Target, a PhoU domain-containing protein from a Thermoprotei archaeon: MELLKDIDVKSWAICFSALMKKSSELTQKLSERVENPVFKVILRVVSLEHSRIAELIKLIFEVEDVSEDAYYSSRCKKLLGEAIIDRIKQACAAAASIMASARSREDVDRLIAVLKEAHDLTKGMVLTLSKVADWPLSRLLTYVASILEQNALLVRDLLEKAFEVV

Starting nanobody, numbered sequentially along the chain: EVQLVESGGGLVQAGGSLGLSCSASGLRFYLYTLGWYRQAPGKQREFVARINFARSTTYADTVKGRFTISRDNAKNTVYLQMNSLKPEDTAVYYCSSTRNGDPEYWGQGTLVTVSS

Modelled complex:
């Protein structure tokens, strides 16, 4: 963890909450464009759960509403990890492209892989902070990480069966 | 309402030791950076030490190696252990808290007198 002197939890929470709010907005908008009914449900569930996580982070850290656009600021990229944020952005863009045009089991397998990467990086940001935080913050952050994990497990299960049903 | 209450001040001989405590209420203590400042007679208040949410510490050069800041989040308390005290450490010591750089809340202070 590189949070030694000038980085405080308020700044981290604003940035992470903005990340989750942006994810919620983007997944909701994408759900309106995709035709596959399983993809639609997945995107709306993810949208709802990421909005929930944004609200939990605001509550846990006593921060106010944040702009979704703060996520891309140079300050937030430095606080959350510039390489990590770029990889999440790339994985999410790849996921959106695949969902718009998926036709094969290979497309769905690629989708599972890119969503797993985005999830692992996002959960990793929460777990990294939880490891340096003291109780009760550490326990509250592990709870947030568990929500991310359960959502990811659901999404993978639904995607693995998508071509079996359709 | 946030309240910070210092205790543990008193008279001590040069070379001696003294421990200060600061009890906090009205805030979620675990989110805050806690700090100690001091003000000697006729001087401006100066930074002594701080400890953030992850227990990373920072000290003024004048106290490094002699003072130790620590925190107990279960008790909402921050401590300053002062060893090898010098007459120039005589001051009113103030507890502070912040989540964003500069102190937002202050205690009333506790007097430390180091006699030669």
């Amino acid at each position: 963890m590189e949070l030694l002197k000038d980085i405080d939890v308020k700044s981290w929470a604003i940035c992470f909450s903005a990340l989750m709010k942006k994810s919620s907005e983007l997944t909701q908008k994408l759900s309106e464009r995709v035709e596959n009914p399983v993809f639609k449900v997945i995107l709306r569930v993810v949208s709802l759960e990421h909005s929930r996580i944004a609200e939990l982070i605001k509550l846990i850290f006593e921060v106010e509403d944040v702009s979704e656009d703060a996520y891309y600021s140079s300050r937030c990229k430095k606080l959350l990890g510039e390489a990590i944020i770029d990889r999440i952005k790339q994985a999410c863009a790849a996921a959106a492209s695949i969902m718009a045009s998926a036709r094969s089991r290979e497309d769905v397998d690629r989708l599972i892989a890119v969503l797993k990467e985005a999830h692992d990086l996002t959960k990793g940001m929460v777990l990294t902070l939880s490891k340096v935080a003291d109780w009760p913050l550490s326990r509250l952050l592990t709870y947030v990480a568990s929500i991310l994990e359960q959502n990811a497990l659901l999404v993978r299960d639904l995607l693995e069966k998508a071509f079996e049903v359709v | 309402e946030v309240q910070l209450v210092e205790s543990g001040g008193g008279l001590v001989q040069a070379g001696g030791s003294l421990g200060l405590s600061c009890s906090a209420s009205g805030l979620r203590f675990y989110l805050y950076t806690l700090g100690w400042y001091r003000q000697a007679p006729g001087k401006q208040r100066e930074f002594v030490a701080r400890i953030n949410f992850a227990r990373s510490t920072t000290y003024a050069d004048t106290v490094k190696g002699r003072f130790t800041i620590s925190r107990d989040n279960a008790k909402n308390t921050v401590y300053l252990q002062m060893n090898s005290l010098k007459p120039e450490d005589t001051a009113v010591y103030y507890c502070s808290s912040t989540r964003n750089g500069d102190p937002e809340y202050w205690g009333q202070g506790t007097l430390v007198t180091v006699s030669s």

All structures and binding outcomes described here are computed, not measured.

The first step, Phe53Met in the binder's CDR2, leaves computed binding about level. Phenylalanine lies against a hydrophobic patch of target Val9, Leu129, Val132, Ala133 and Leu137. With methionine the pose shifts: the side chain meets target Leu4 and Val9, and its backbone hydrogen-bonds to that of target Asp134. New hydrogen bonds may offset the lost packing. The starting design remains the current lead.

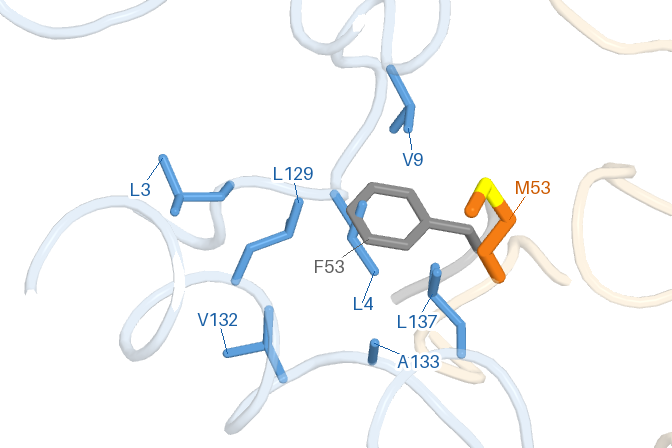
Phe53Met near target Leu4, Val9 and Leu137, with the old side chain gray, the new one orange and target residues blue. The close-ups each come from a single predicted structure, whose polar contacts are dashed; the text follows the consensus of the predictions, so the two can differ.

Tyr30Glu/Phe53Ile, spanning CDR1 and CDR2, gives a much poorer predicted binder. No reliable pose emerges. In the current lead, binder Tyr30 rests on target Pro136 and Leu137, a nonpolar surface that should suit a carboxylate badly. Isoleucine also has less reach than phenylalanine, so either mutation could be responsible.

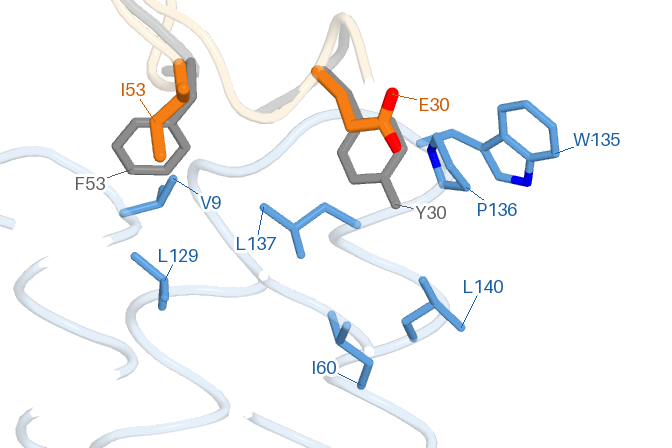
Tyr30Glu/Phe53Ile overlaid on the earlier pose, with target Val9, Pro136 and Leu137.

With Arg55Tyr in CDR2, the modelled interaction gets much weaker. The arginine forms a salt bridge with target Asp134, and the variant cannot be placed with confidence. A neutral, rigid ring is probably a poor substitute for a flexible cation beside this acidic loop residue.

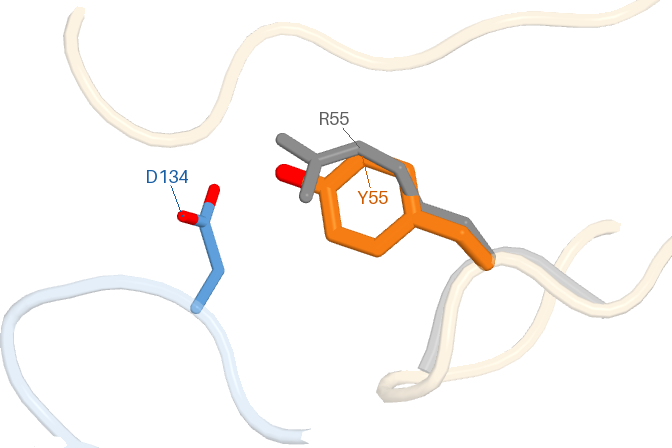
Arg55Tyr overlaid on the earlier pose, beside target Asp134.

Leu31Glu/Thr58Ser is predicted to destabilize the complex severely. The variant's pose is uncertain. Binder Leu31, in CDR1, sits against target Phe61, Glu62 and Leu137, where glutamate would face both hydrophobic groups and a like charge. CDR2's Thr58 has no lasting target contact, making position 31 the likelier cause, though it is not tested alone here.

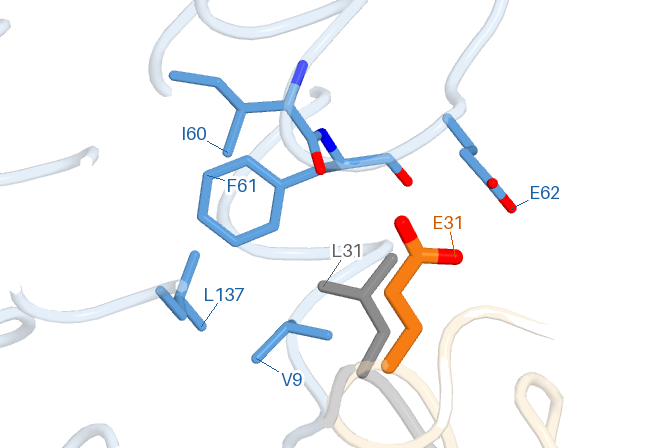
Leu31Glu overlaid on the earlier pose, among target Phe61, Glu62 and Leu137.

Phe53Gln makes little difference to computed binding. Glutamine keeps only target Val9 from the hydrophobic patch, but gains the backbone hydrogen bond to target Asp134. Binder Tyr30 and framework Asn73 also pick up bonds to the backbones of target Ile60 and Trp135, respectively. As with methionine, these gains may compensate, and the current lead stands.

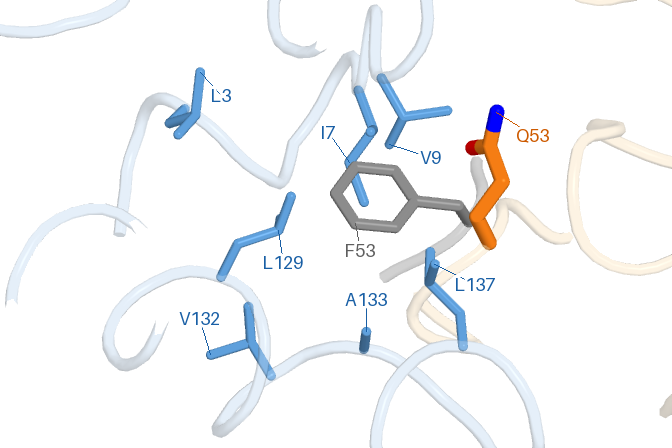
Phe53Gln with target Val9, Leu129 and Leu137.

Asn100Ser in CDR3 yields a much better predicted binder and becomes the current lead. Asparagine only grazes target Asp8, and serine has no persistent contact, so the site itself explains little. Elsewhere, binder Tyr30 gains a hydrogen bond to the target's Ile60 backbone, binder Phe53 gains the backbone bond to target Asp134, and binder Ala54 trades target Val132 for Lys5. The smaller residue may let the loops settle more favorably.

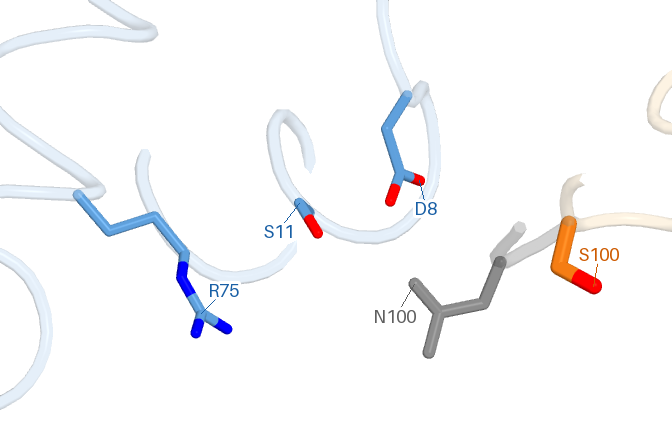
Asn100Ser near target Asp8 and Ser11.

Computed binding goes down sharply with Arg28Pro in CDR1. Arginine hydrogen-bonds to the backbone of target Leu59 and lies along target Glu62, whereas the proline variant finds no dependable pose. Proline cannot donate a hydrogen bond and restricts the loop's backbone, and either property could matter.

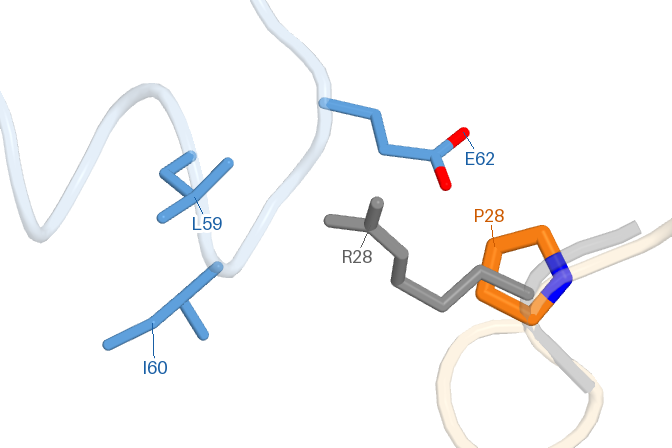
Arg28Pro with target Leu59, Ile60 and Glu62.

Phe53Lys makes the modelled interaction far weaker. The model no longer settles on a pose. In the current lead, the ring is surrounded by target Ile7, Val9, Leu129, Val132 and Ala133. Since neutral methionine and glutamine are tolerated in the starting design, the likely problem is burying a charge there, more than losing the ring.

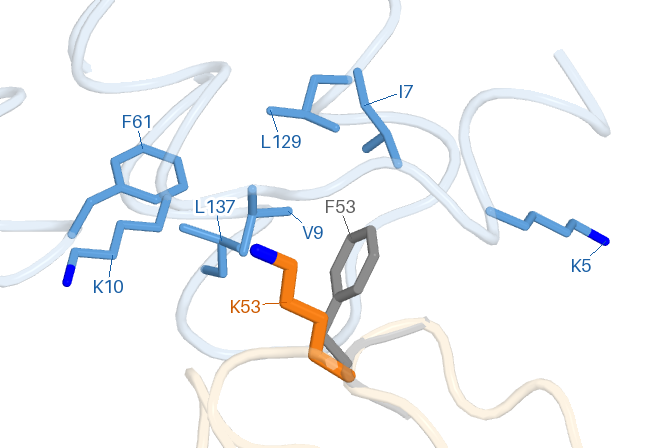
Phe53Lys overlaid on the earlier pose, with target Ile7, Val9 and Leu129.

Asn52Phe in CDR2 is predicted to destabilize the complex greatly. The asparagine hydrogen-bonds to the backbone of target Lys5. Phenylalanine has no polar group to do this and may crowd the target loop, which could explain why no convincing pose is found.

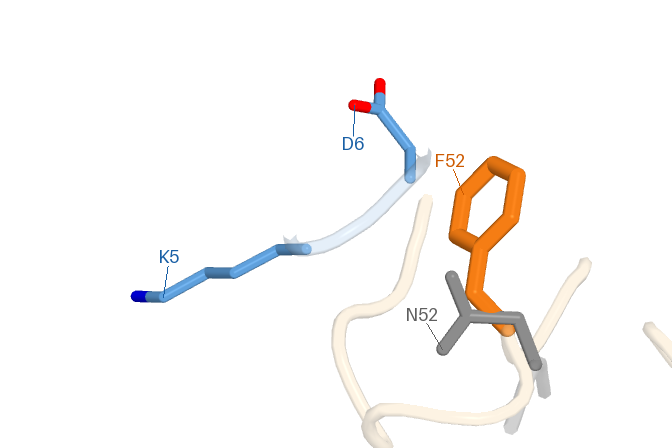
Asn52Phe beside target Lys5 and Asp6.

Tyr30Thr/Arg55Lys is a far poorer predicted binder. Its placement is unresolved. Threonine is probably too short to both cover target Pro136 and Leu137 and reach the Ile60 backbone as tyrosine does. Lysine keeps the charge facing target Asp134 but lacks arginine's broad hydrogen-bonding group. The two effects cannot be separated.

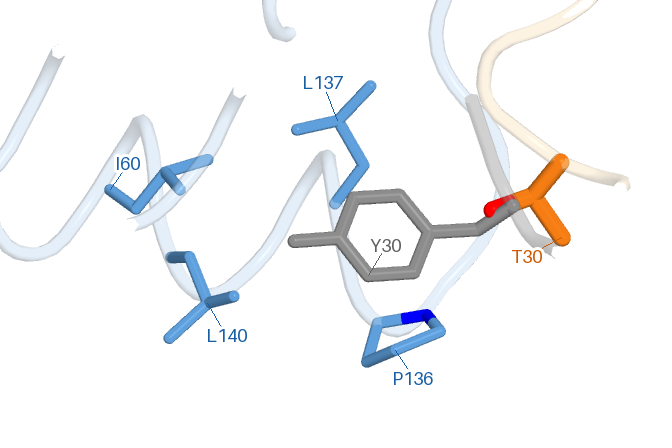
Tyr30Thr with target Ile60, Pro136 and Leu137.

On Ala54Thr in CDR2, computed binding goes down. Alanine touches target Lys5, while threonine meets target Val132 instead, and the neighboring binder Phe53 loses its own contact with that valine. The branched side chain seems to disturb a close fit.

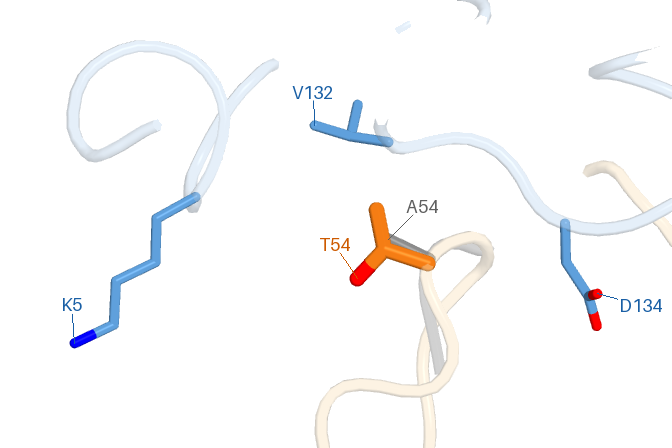
Ala54Thr with target Lys5, Val132 and Asp134.

Tyr32Arg/Arg99Tyr is predicted to stabilize the complex, and both mutations are carried forward. In CDR1, Arg32 forms a salt bridge with target Glu62, where tyrosine had no consistent contact. In CDR3, Tyr99 keeps the contact with target Lys10 and the hydrogen bond to the Phe61 backbone, gives up the one to Glu62, and adds packing against Phe61. The pair moves a positive charge away from a target lysine and toward a glutamate, a plausible benefit, though neither mutation can be credited alone.

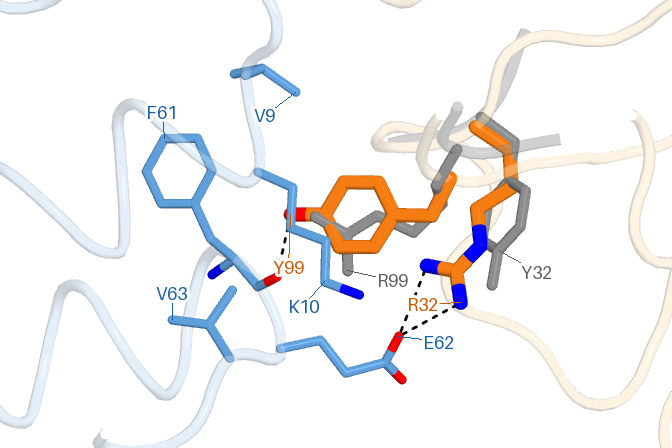
Tyr32Arg/Arg99Tyr with target Lys10, Phe61 and Glu62.

The modelled interaction gets much weaker with Tyr30Arg/Arg32Tyr. No trustworthy pose remains. Reverting binder position 32 removes the salt bridge partner just gained for target Glu62, while Arg30 would bring a charge to the nonpolar target Pro136 and Leu137. Both may contribute.

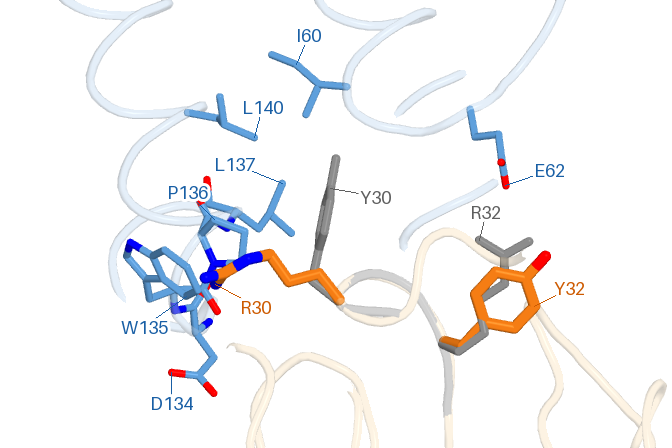
Tyr30Arg/Arg32Tyr overlaid on the earlier pose, with target Glu62, Pro136 and Leu137.

Asn52Lys/Tyr99Trp sends computed binding steeply down. Lysine makes a salt bridge with target Asp6, and tryptophan spreads over target Val9, Lys10, Phe61 and Glu62. However, the old residues' hydrogen bonds to the target's Lys5 and Phe61 backbones disappear, as do those from binder Phe53 and Asn73 to target Asp134. The added contacts apparently cannot make up for these bonds, and the loss cannot be assigned to one mutation.

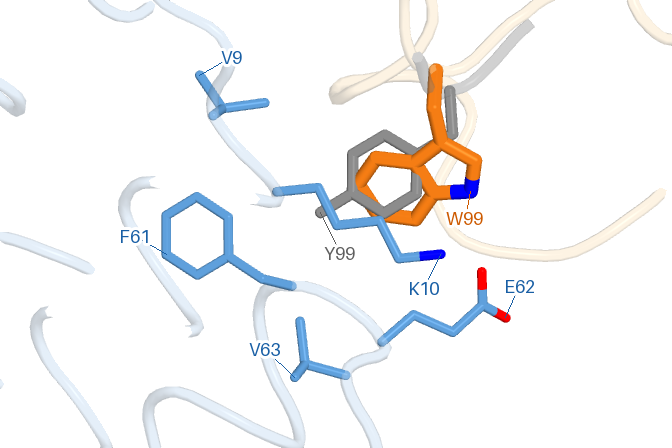
Tyr99Trp with target Val9, Lys10, Phe61 and Glu62.

Thr98Arg in CDR3 makes the modelled interaction stronger, and this variant is now the current lead. Neither threonine nor arginine holds a contact with the target. Nearby, though, binder Ser100 now lies against target Lys10, and binder Asp102 forms a salt bridge with that lysine. The effect looks indirect, perhaps through the shape of CDR3.

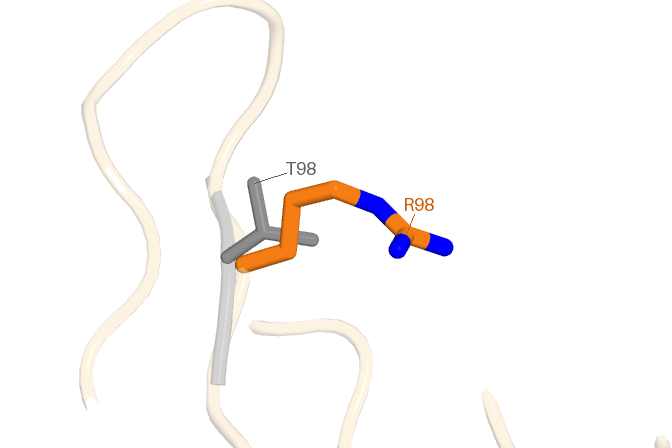
Thr98Arg, with no target residue close enough to be drawn.

Tyr30Met/Arg55His is a poorer predicted binder. Methionine covers target Pro136, Leu137 and Leu140 but loses the hydrogen bond to the Ile60 backbone. Histidine offers target Asp134 a hydrogen bond in place of a salt bridge, and binder Asn73 lets go of that aspartate. Retained packing may limit the damage from these shared polar losses.

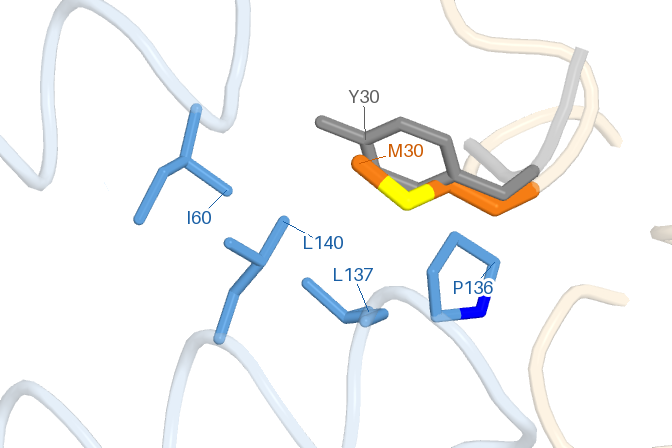
Tyr30Met with target Ile60, Pro136, Leu137 and Leu140.

Leu31Trp is predicted to destabilize the complex substantially. Leucine contacts target Phe61 and Glu62, while tryptophan lies against target Ile60, Phe61 and Leu137 and hydrogen-bonds to the Ile60 backbone. Its neighbors pay for this: binder Arg28 loses its bond to target Leu59 and its salt bridge with Glu62, and binder Tyr30 loses its bond to target Ile60. The large ring probably displaces the rest of CDR1.

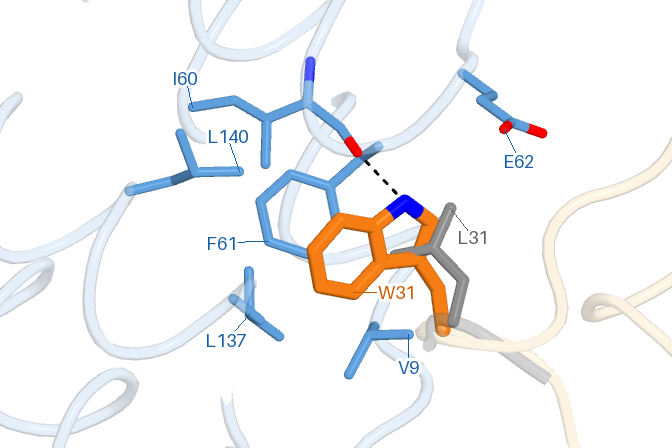
Leu31Trp with target Ile60, Phe61, Glu62 and Leu137.

With Tyr99Lys, computed binding goes far down. The variant has no well-defined pose. Lysine gives up the ring that packs against target Lys10 and Phe61, and would put a like charge beside Lys10. Arginine held this position in earlier leads, so charge alone is an incomplete explanation, and the tyrosine's flat shape and hydrogen bonding probably count too.

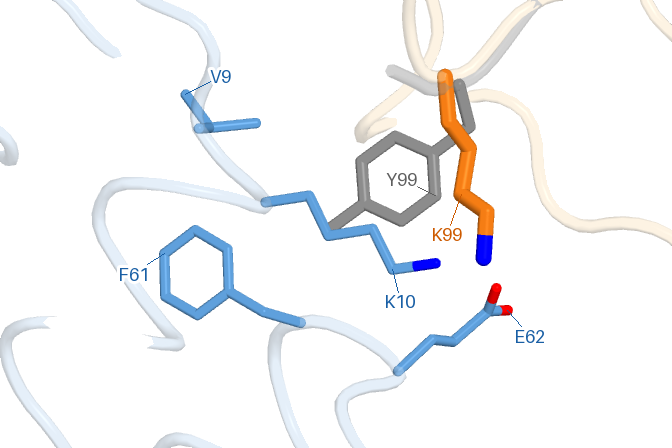
Tyr99Lys overlaid on the earlier pose, with target Lys10, Phe61 and Glu62.

The best design overall carries Tyr32Arg/Thr98Arg/Arg99Tyr/Asn100Ser. It is a much better predicted binder than the start, with a confidently modelled interface.

Its sequence: EVQLVESGGGLVQAGGSLGLSCSASGLRFYLRTLGWYRQAPGKQREFVARINFARSTTYADTVKGRFTISRDNAKNTVYLQMNSLKPEDTAVYYCSSRYSGDPEYWGQGTLVTVSS

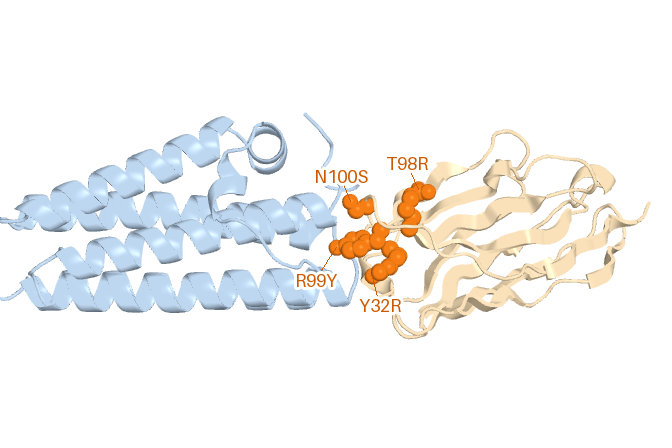
The final complex, with the target pale blue, the binder pale orange and side chains that differ from the start as orange spheres.

The predictions favor a binder that combines neutral, well-fitting side chains on the target's hydrophobic surface with polar partners for its charges and exposed backbone. In CDR1, that means Arg28 and Arg32 at target Glu62, and a moderately sized Leu31 against target Phe61. Binder Tyr30 covers target Pro136 and Leu137 while bonding to the Ile60 backbone, although its replacements are only tested in pairs.

In CDR2, the predictions favor Asn52 for the target's Lys5 backbone, a small Ala54, and Arg55 for target Asp134, supported by framework Asn73. Binder position 53 needs an uncharged side chain near target Val9: phenylalanine fills the patch, and methionine and glutamine do about as well in the starting design. In CDR3, the favored arrangement is Tyr99 against target Lys10 and Phe61, a small Ser100 that ends up hydrogen-bonded to target Asp8, and Asp102 paired with target Lys10, apparently helped indirectly by binder Arg98.

The changes to avoid on the binder are proline at 28, bulky rings at 31 and 52, threonine at 54, tyrosine at 55, lysine at 53 or 99, and probably charges at 30 and 31. Extra contact area is not favored when it costs the hydrogen bonds and salt bridges around it.